Interviewer: What is the target?

Designer: A CheW domain protein from Salinarchaeum, possibly just one domain of it. The binder is a nanobody.

Interviewer: Here is the target sequence: MELPEELIGIEEELDIDETAEPDVALGETEAEGQRQEEEEEREQFVRFSLGDQSYALHVNAVRRLVDVGERTRVPRTSEAIDGITDLRGEITAVIDPRVLFGLPESERSVDVQELIVFATGSNQGNAGIRVDVVDGVEAIPVSHVVLEPEDVSTDAEMVSQRLEEPLVAGLIREDDGEGGFEYTPVVDVDAMLDVARKVTV

And the starting nanobody: QVQLQESGGGLVQPGGSLRLSCAASGDIDDFLFLGWYRQSPGKQRELVATITVGTNRAHVYSVKGRFTISRENAKNAWYLQMNSLKPEDTGVYYCHAYSPDEGESWGQGTQVTVSS

Computed backbone of the complex, before any changes:
Amino acid sequence: MELPEELIGIEEELDIDETAEPDVALGETEAEGQRQEEEEEREQFVRFSLGDQSYALHVNAVRRLVDVGERTRVPRTSEAIDGITDLRGEITAVIDPRVLFGLPESERSVDVQELIVFATGSNQGNAGIRVDVVDGVEAIPVSHVVLEPEDVSTDAEMVSQRLEEPLVAGLIREDDGEGGFEYTPVVDVDAMLDVARKVTV
Amino acid sequence: QVQLQESGGGLVQPGGSLRLSCAASGDIDDFLFLGWYRQSPGKQRELVATITVGTNRAHVYSVKGRFTISRENAKNAWYLQMNSLKPEDTGVYYCHAYSPDEGESWGQGTQVTVSS
Repeated sequence: MELPEELIGIEEELDIDETAEPDVALGETEAEGQRQEEEEEREQFVRFSLGDQSYALHVNAVRRLVDVGERTRVPRTSEAIDGITDLRGEITAVIDPRVLFGLPESERSVDVQELIVFATGSNQGNAGIRVDVVDGVEAIPVSHVVLEPEDVSTDAEMVSQRLEEPLVAGLIREDDGEGGFEYTPVVDVDAMLDVARKVTV
Repeated sequence: QVQLQESGGGLVQPGGSLRLSCAASGDIDDFLFLGWYRQSPGKQRELVATITVGTNRAHVYSVKGRFTISRENAKNAWYLQMNSLKPEDTGVYYCHAYSPDEGESWGQGTQVTVSS
């Protein structure tokens, strides 16, 4: 009952940017929440990138993070299936999420990409997605995870459209530092696994 | 439950260096992420650096260019090398790890003070 409670309320994102010049004191604006805040549940998400686009997964959906290795193409599979690979004796389907999201091909070589292997039940087989970068893990207040348009008071039309996009389970809402909000899609892993299992002969 | 223990904190002059160590009671290859957080006086805790265990890739978030995270499997430990320290780096530094089976693990924290 020690460090986690002292870490509650770290909603200020890590400003990893710029202005870290030696003599420049980064203007820190403390959350002036002089008001007491109730303890709030947090869930952890793995963040990843496809090109310039950011995405998230519930951390519970992730079994392994590995480098993308050699893949063997499987004829007559969905265009989203890049192939299969052997991970410590377990055959794993490698999904190219860019095909599913309608994104352009990566400018990064597959050899430097990362594979997020999903935590799946024993009867689903192993699958994962190849991504450009795994950006890390972050604890997000549950109140910042938008599951329905009614969860927001602004942007409701845009949020409704984004929640209807394929393979989106929710949106992480964060301040963009300019008076608005930035929304990061949370991937619907079950839907993505369903695509991986639908191999066309 | 895995136990984490930090060491290497202390008082250092501006421009100096420190190396923090985190020792784990369990196998660090069982984690997805290894990391360091810090809490400066009057500030919220912030993520400093992480290693993705399976790929051995490092990310440094708040002190670009001055800090490096690394690990040493033979000692079941990971490190934060802090160079060119500034007074604003003063704070309590916590090691952190995450695994699917155990969730988060935190160290008790080690004080770093940068002052002439």

Where do they meet?

Designer: Mostly on target strands, where hydrophobic Val46, Leu65 and Val137 lie near charged Arg63, Arg64, Asp67 and Glu114. Numbering is sequential along each chain, rather than by an antibody scheme. Nothing here is measured: all structures and outcomes are computed predictions.

Interviewer: Is the interaction likely to be reinforced by T55A, in CDR2?

Designer: No, it is likely undermined, and severely. The binder's Thr55 rests against target Val66, Asp67 and Glu114, hydrogen bonding to the last. Alanine lacks the hydroxyl and some of the bulk, which may be why the variant finds no reliable placement.

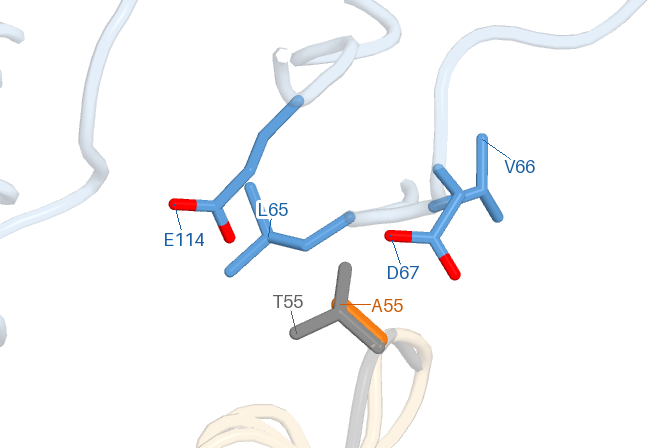
T55A overlaid on the earlier pose near target Leu65, Val66, Asp67 and Glu114, with the old side chain gray, the new one orange and target residues blue. Only one of the repeated predictions is pictured each time, with dashes for its possible hydrogen bonds; the text counts only contacts that most of the models share.

Interviewer: What happens to binding with L32F, in CDR1?

Designer: It likely stays about where it is. The binder's Leu32 lies against target Val62 and Arg64, whereas phenylalanine meets Leu65 in a shifted pose. Binder Arg57 gains a hydrogen bond to the target's Asp111 backbone, and binder Tyr98 reaches target Val137. Gains and losses seem to cancel, so the starting design remains the current lead.

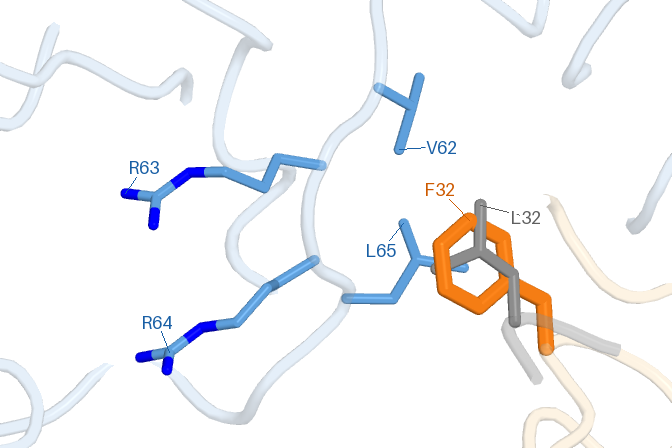
L32F beside target Val62, Arg63, Arg64 and Leu65.

Interviewer: Assuming G54P were built, would it beat the current lead?

Designer: Probably not; it would fall far short. The binder's Gly54, in CDR2, only grazes target Leu65 and Val66, yet proline leaves no dependable pose. The loop may need a backbone shape that glycine allows and proline's ring forbids.

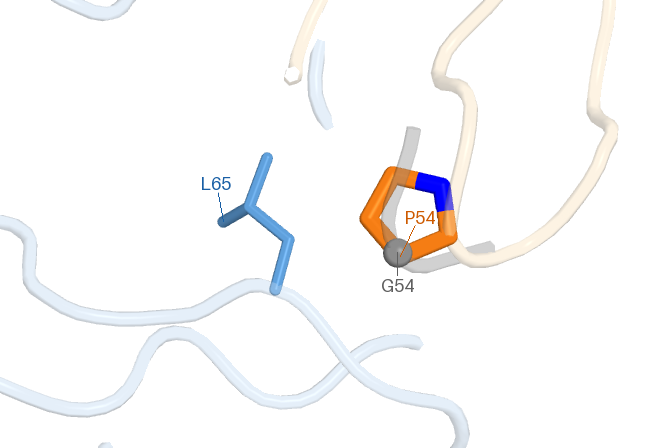
G54P beside target Leu65.

Interviewer: Is T52Y better, worse or the same for binding?

Designer: Worse, by prediction. The binder's Thr52, also in CDR2, sits against target Leu65. With tyrosine the binding position becomes uncertain, suggesting too little room for an aromatic ring.

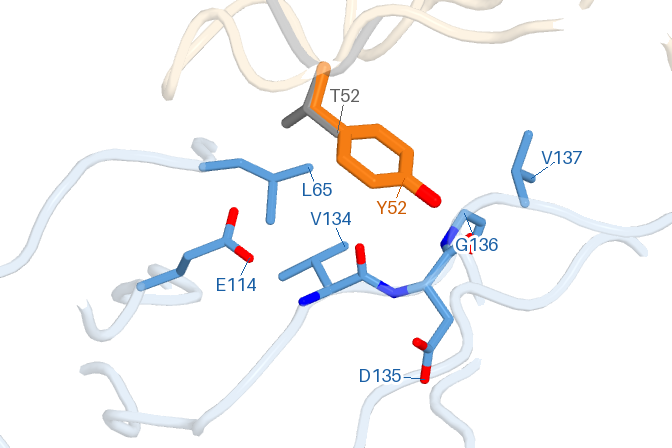
T52Y overlaid on the earlier pose near target Leu65, Glu114, Val134, Asp135, Gly136 and Val137.

Interviewer: Are D29S in CDR1 and E102D in CDR3 together likely to reinforce the interaction?

Designer: Yes, likely by a lot, and this becomes the current lead. Neither original residue holds a steady contact. Afterward, binder Ser29 just brushes target Arg88, and Asp102 still makes no lasting contact. But the pose shifts: binder Asp30 forms a salt bridge with Arg88, and binder His59 settles against target Asp135, hydrogen bonding to its backbone. Binder Phe33, Thr55 and Glu104 lose packing on target Val134, Glu114 and Gln44, respectively. The benefit looks indirect, and neither change can be credited alone.

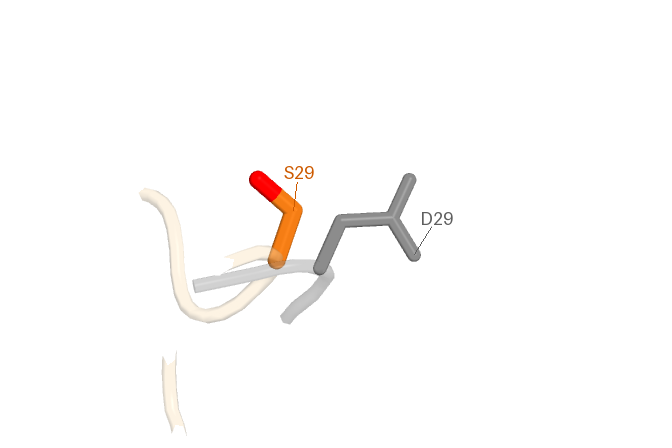
D29S, with no target residue near enough to be drawn.

Interviewer: What happens to binding with H59N in CDR2 plus Y98W in CDR3?

Designer: It likely goes down sharply. The binder's His59 lies on target Asp135 and Gly136 and bonds to the Asp135 backbone, while asparagine only skims Val134 and Asp135. Binder Trp98 keeps tyrosine's contact with target Val59 and adds Gln44, but the pose moves and binder Asp101 loses its salt bridge to target Arg63. Those lost polar links may explain the drop, though the two changes can't be separated.

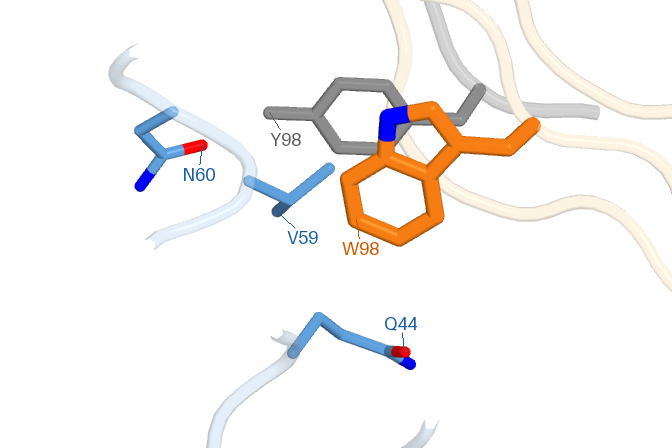
Y98W beside target Gln44, Val59 and Asn60.

Interviewer: Assuming L32Y were built, would it beat the current lead?

Designer: Probably not; it would fall well short. The binder's Leu32 now touches target Val62, Arg64 and Leu65. Tyrosine keeps Val62 and Leu65 and hydrogen bonds to the Arg63 backbone, but the binder shifts. Despite some new contacts elsewhere, binder Asp30 and Arg57 lose their salt bridges to target Arg88 and Glu114, and binder His59 loses its bond to the target's Asp135 backbone. The larger ring seems to fit at the expense of those links.

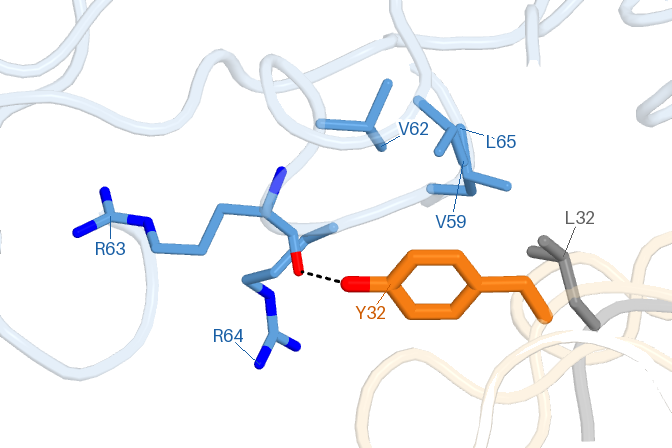
L32Y beside target Val59, Val62, Arg63, Arg64 and Leu65.

Interviewer: Is D30W, in CDR1, better, worse or the same?

Designer: It is predicted to be worse. The binder's Asp30 pairs with target Arg64 and Arg88, while uncharged tryptophan only brushes Arg88. In the shifted pose, the binder's framework Gln44 meets target Glu37, but binder Asp101 parts from target Arg63. This positive patch appears to prefer an acid to bulk.

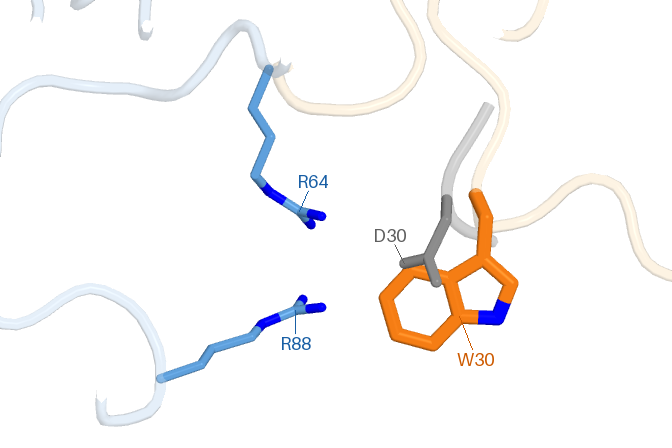
D30W beside target Arg64 and Arg88.

Interviewer: Is the interaction likely to be reinforced by E104G, in CDR3?

Designer: No, likely undermined. The binder's Glu104 makes only a glancing contact with target Gln44; glycine makes no steady one, and the pose shifts. So small a loss hardly explains the result. Glycine might loosen the loop.

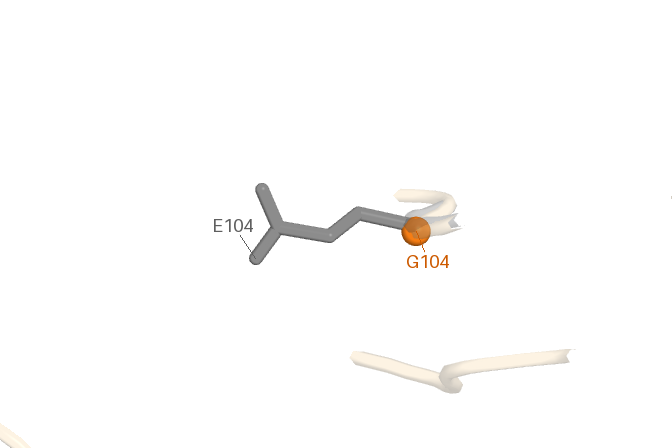
E104G, with the earlier binder overlaid on the new pose and no target residue near enough to be drawn.

Interviewer: What happens to binding with G54M and E104L together?

Designer: It likely drops steeply. Binder Gly54 lightly touches target Leu65 and Val66, as binder Glu104 does target Gln44, and the variant has no trustworthy pose. Methionine may crowd CDR2, or leucine may suit its polar neighbor poorly. This round can't tell us which.

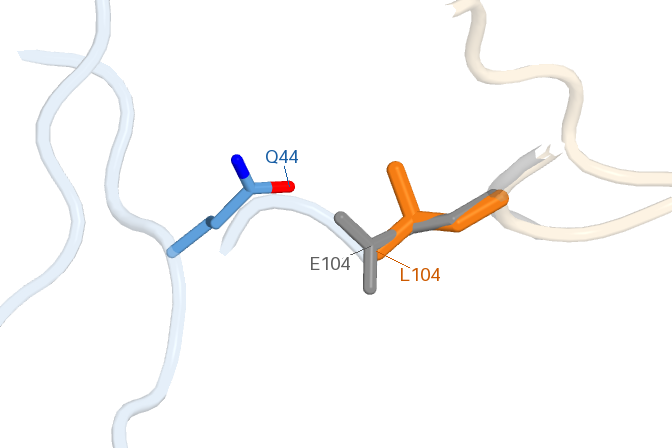
E104L overlaid on the earlier pose near target Gln44.

Interviewer: Assuming T52S were built, would it beat the current lead?

Designer: Most likely, yes, and it is carried forward. Serine keeps the hydroxyl but drops a methyl group. Binder position 52 goes from packing against target Leu65 to grazing it, while binder Thr55 gains contact with that leucine. Taken with the tyrosine result, this suggests that a smaller residue lets CDR2 settle more comfortably.

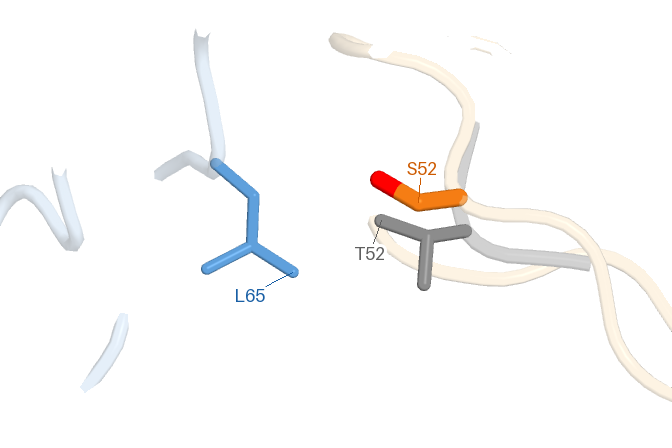
T52S beside target Leu65.

Interviewer: Is Y98I better, worse or the same?

Designer: Better, as modelled, so it joins the current lead. The binder's Tyr98 leans on target Val59, whereas isoleucine meets Gln44 and Val137, and binder Phe33 gains contact with target Gly136. Binder Asp30 gives up its salt bridge to target Arg64, and binder Leu32 and Thr55 let go of target Leu65. A compact, branched hydrophobe beside Val137 seems worth that trade.

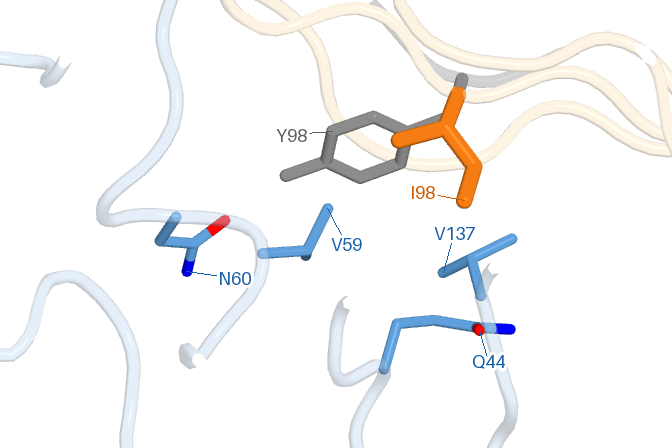
Y98I beside target Gln44, Val59, Asn60 and Val137.

Interviewer: Is L32F likely to reinforce the interaction in this background?

Designer: No, it is likely undermined badly. The binder's Leu32 rests on target Val62 and Arg64, and phenylalanine leaves no convincing pose. The same change was roughly neutral in the starting design, so perhaps the present arrangement has less freedom to shift around a ring.

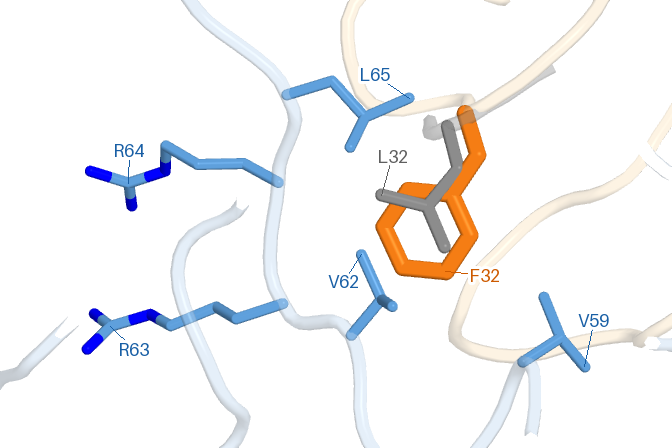
L32F beside target Val59, Val62, Arg63, Arg64 and Leu65.

Interviewer: What happens to binding with T55R?

Designer: It likely goes down. The binder's Thr55 touches target Val66 and Asp67. Arginine lies along Leu65, Val66 and Glu114 and forms salt bridges with Asp67 and Glu114. But binder Arg57 already pairs with those acids, and it loses its packing on Glu114 as the pose moves. The two arginines may be competing for the same partners.

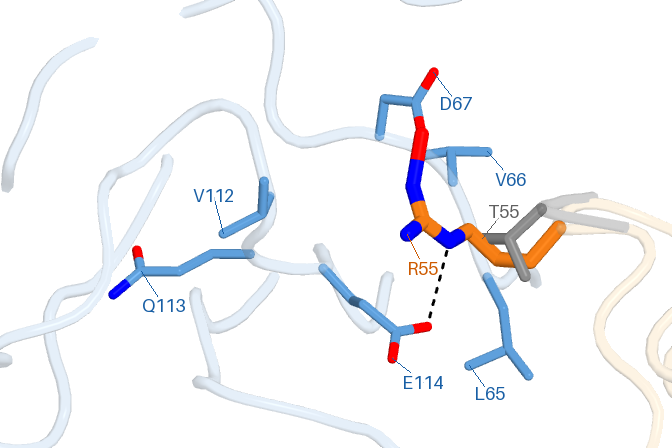
T55R beside target Leu65, Val66, Asp67, Val112, Gln113 and Glu114.

Interviewer: Assuming L32K were built, would it beat the current lead?

Designer: Probably not; it would fall far behind. The binder adopts a different pose, in which Lys32 hydrogen bonds to the target's Val62 backbone and lies against Arg63, in place of leucine's packing on Val62 and Arg64. A positive charge plausibly sits poorly beside those arginines.

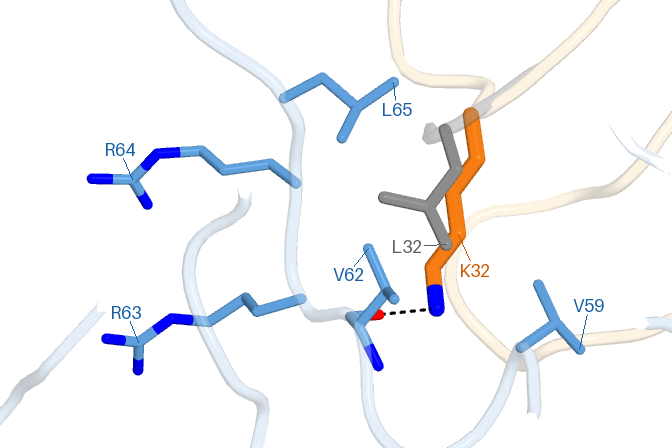
L32K beside target Val59, Val62, Arg63, Arg64 and Leu65.

Interviewer: Which design is best overall?

Designer: The one carrying D29S, E102D, T52S and Y98I. It is predicted to bind far better than the start, with a confidently modelled interface.

Its sequence is: QVQLQESGGGLVQPGGSLRLSCAASGDISDFLFLGWYRQSPGKQRELVATISVGTNRAHVYSVKGRFTISRENAKNAWYLQMNSLKPEDTGVYYCHAISPDDGESWGQGTQVTVSS

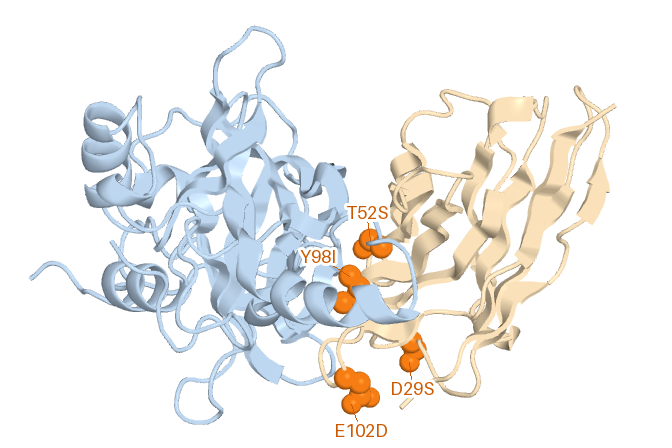
The final complex, with the target pale blue, the binder pale orange and side chains that differ from the start as orange spheres.

Interviewer: What does this target want from a binder?

Designer: The predictions favor a hydrophobic center ringed by polar links. In the center, binder Phe33 covers target Val46, Leu65, Gly136 and Val137, though it was never varied. Binder Leu32 fits against target Val62 and Arg64, and binder Ile98 against target Gln44 and Val137, so medium-sized aliphatic side chains suit both places.

Around them, binder acids Asp30 and Asp101 meet target Arg88 and Arg63, while binder Arg57 pairs with target Asp67 and Glu114. Binder His59 hydrogen bonds to the backbone of target Val134 and Asp135, and binder Glu104 to target Gln44. Nearby in CDR2, the predictions favor small residues: Ser52, Gly54 and Thr55.

On the binder, they argue against rings or lysine at 32, bulk at 52, proline at 54, alanine or arginine at 55, and giving up the acids at 30 and 104. A new contact is no reason to expect tighter binding if it displaces the ones already holding the pose.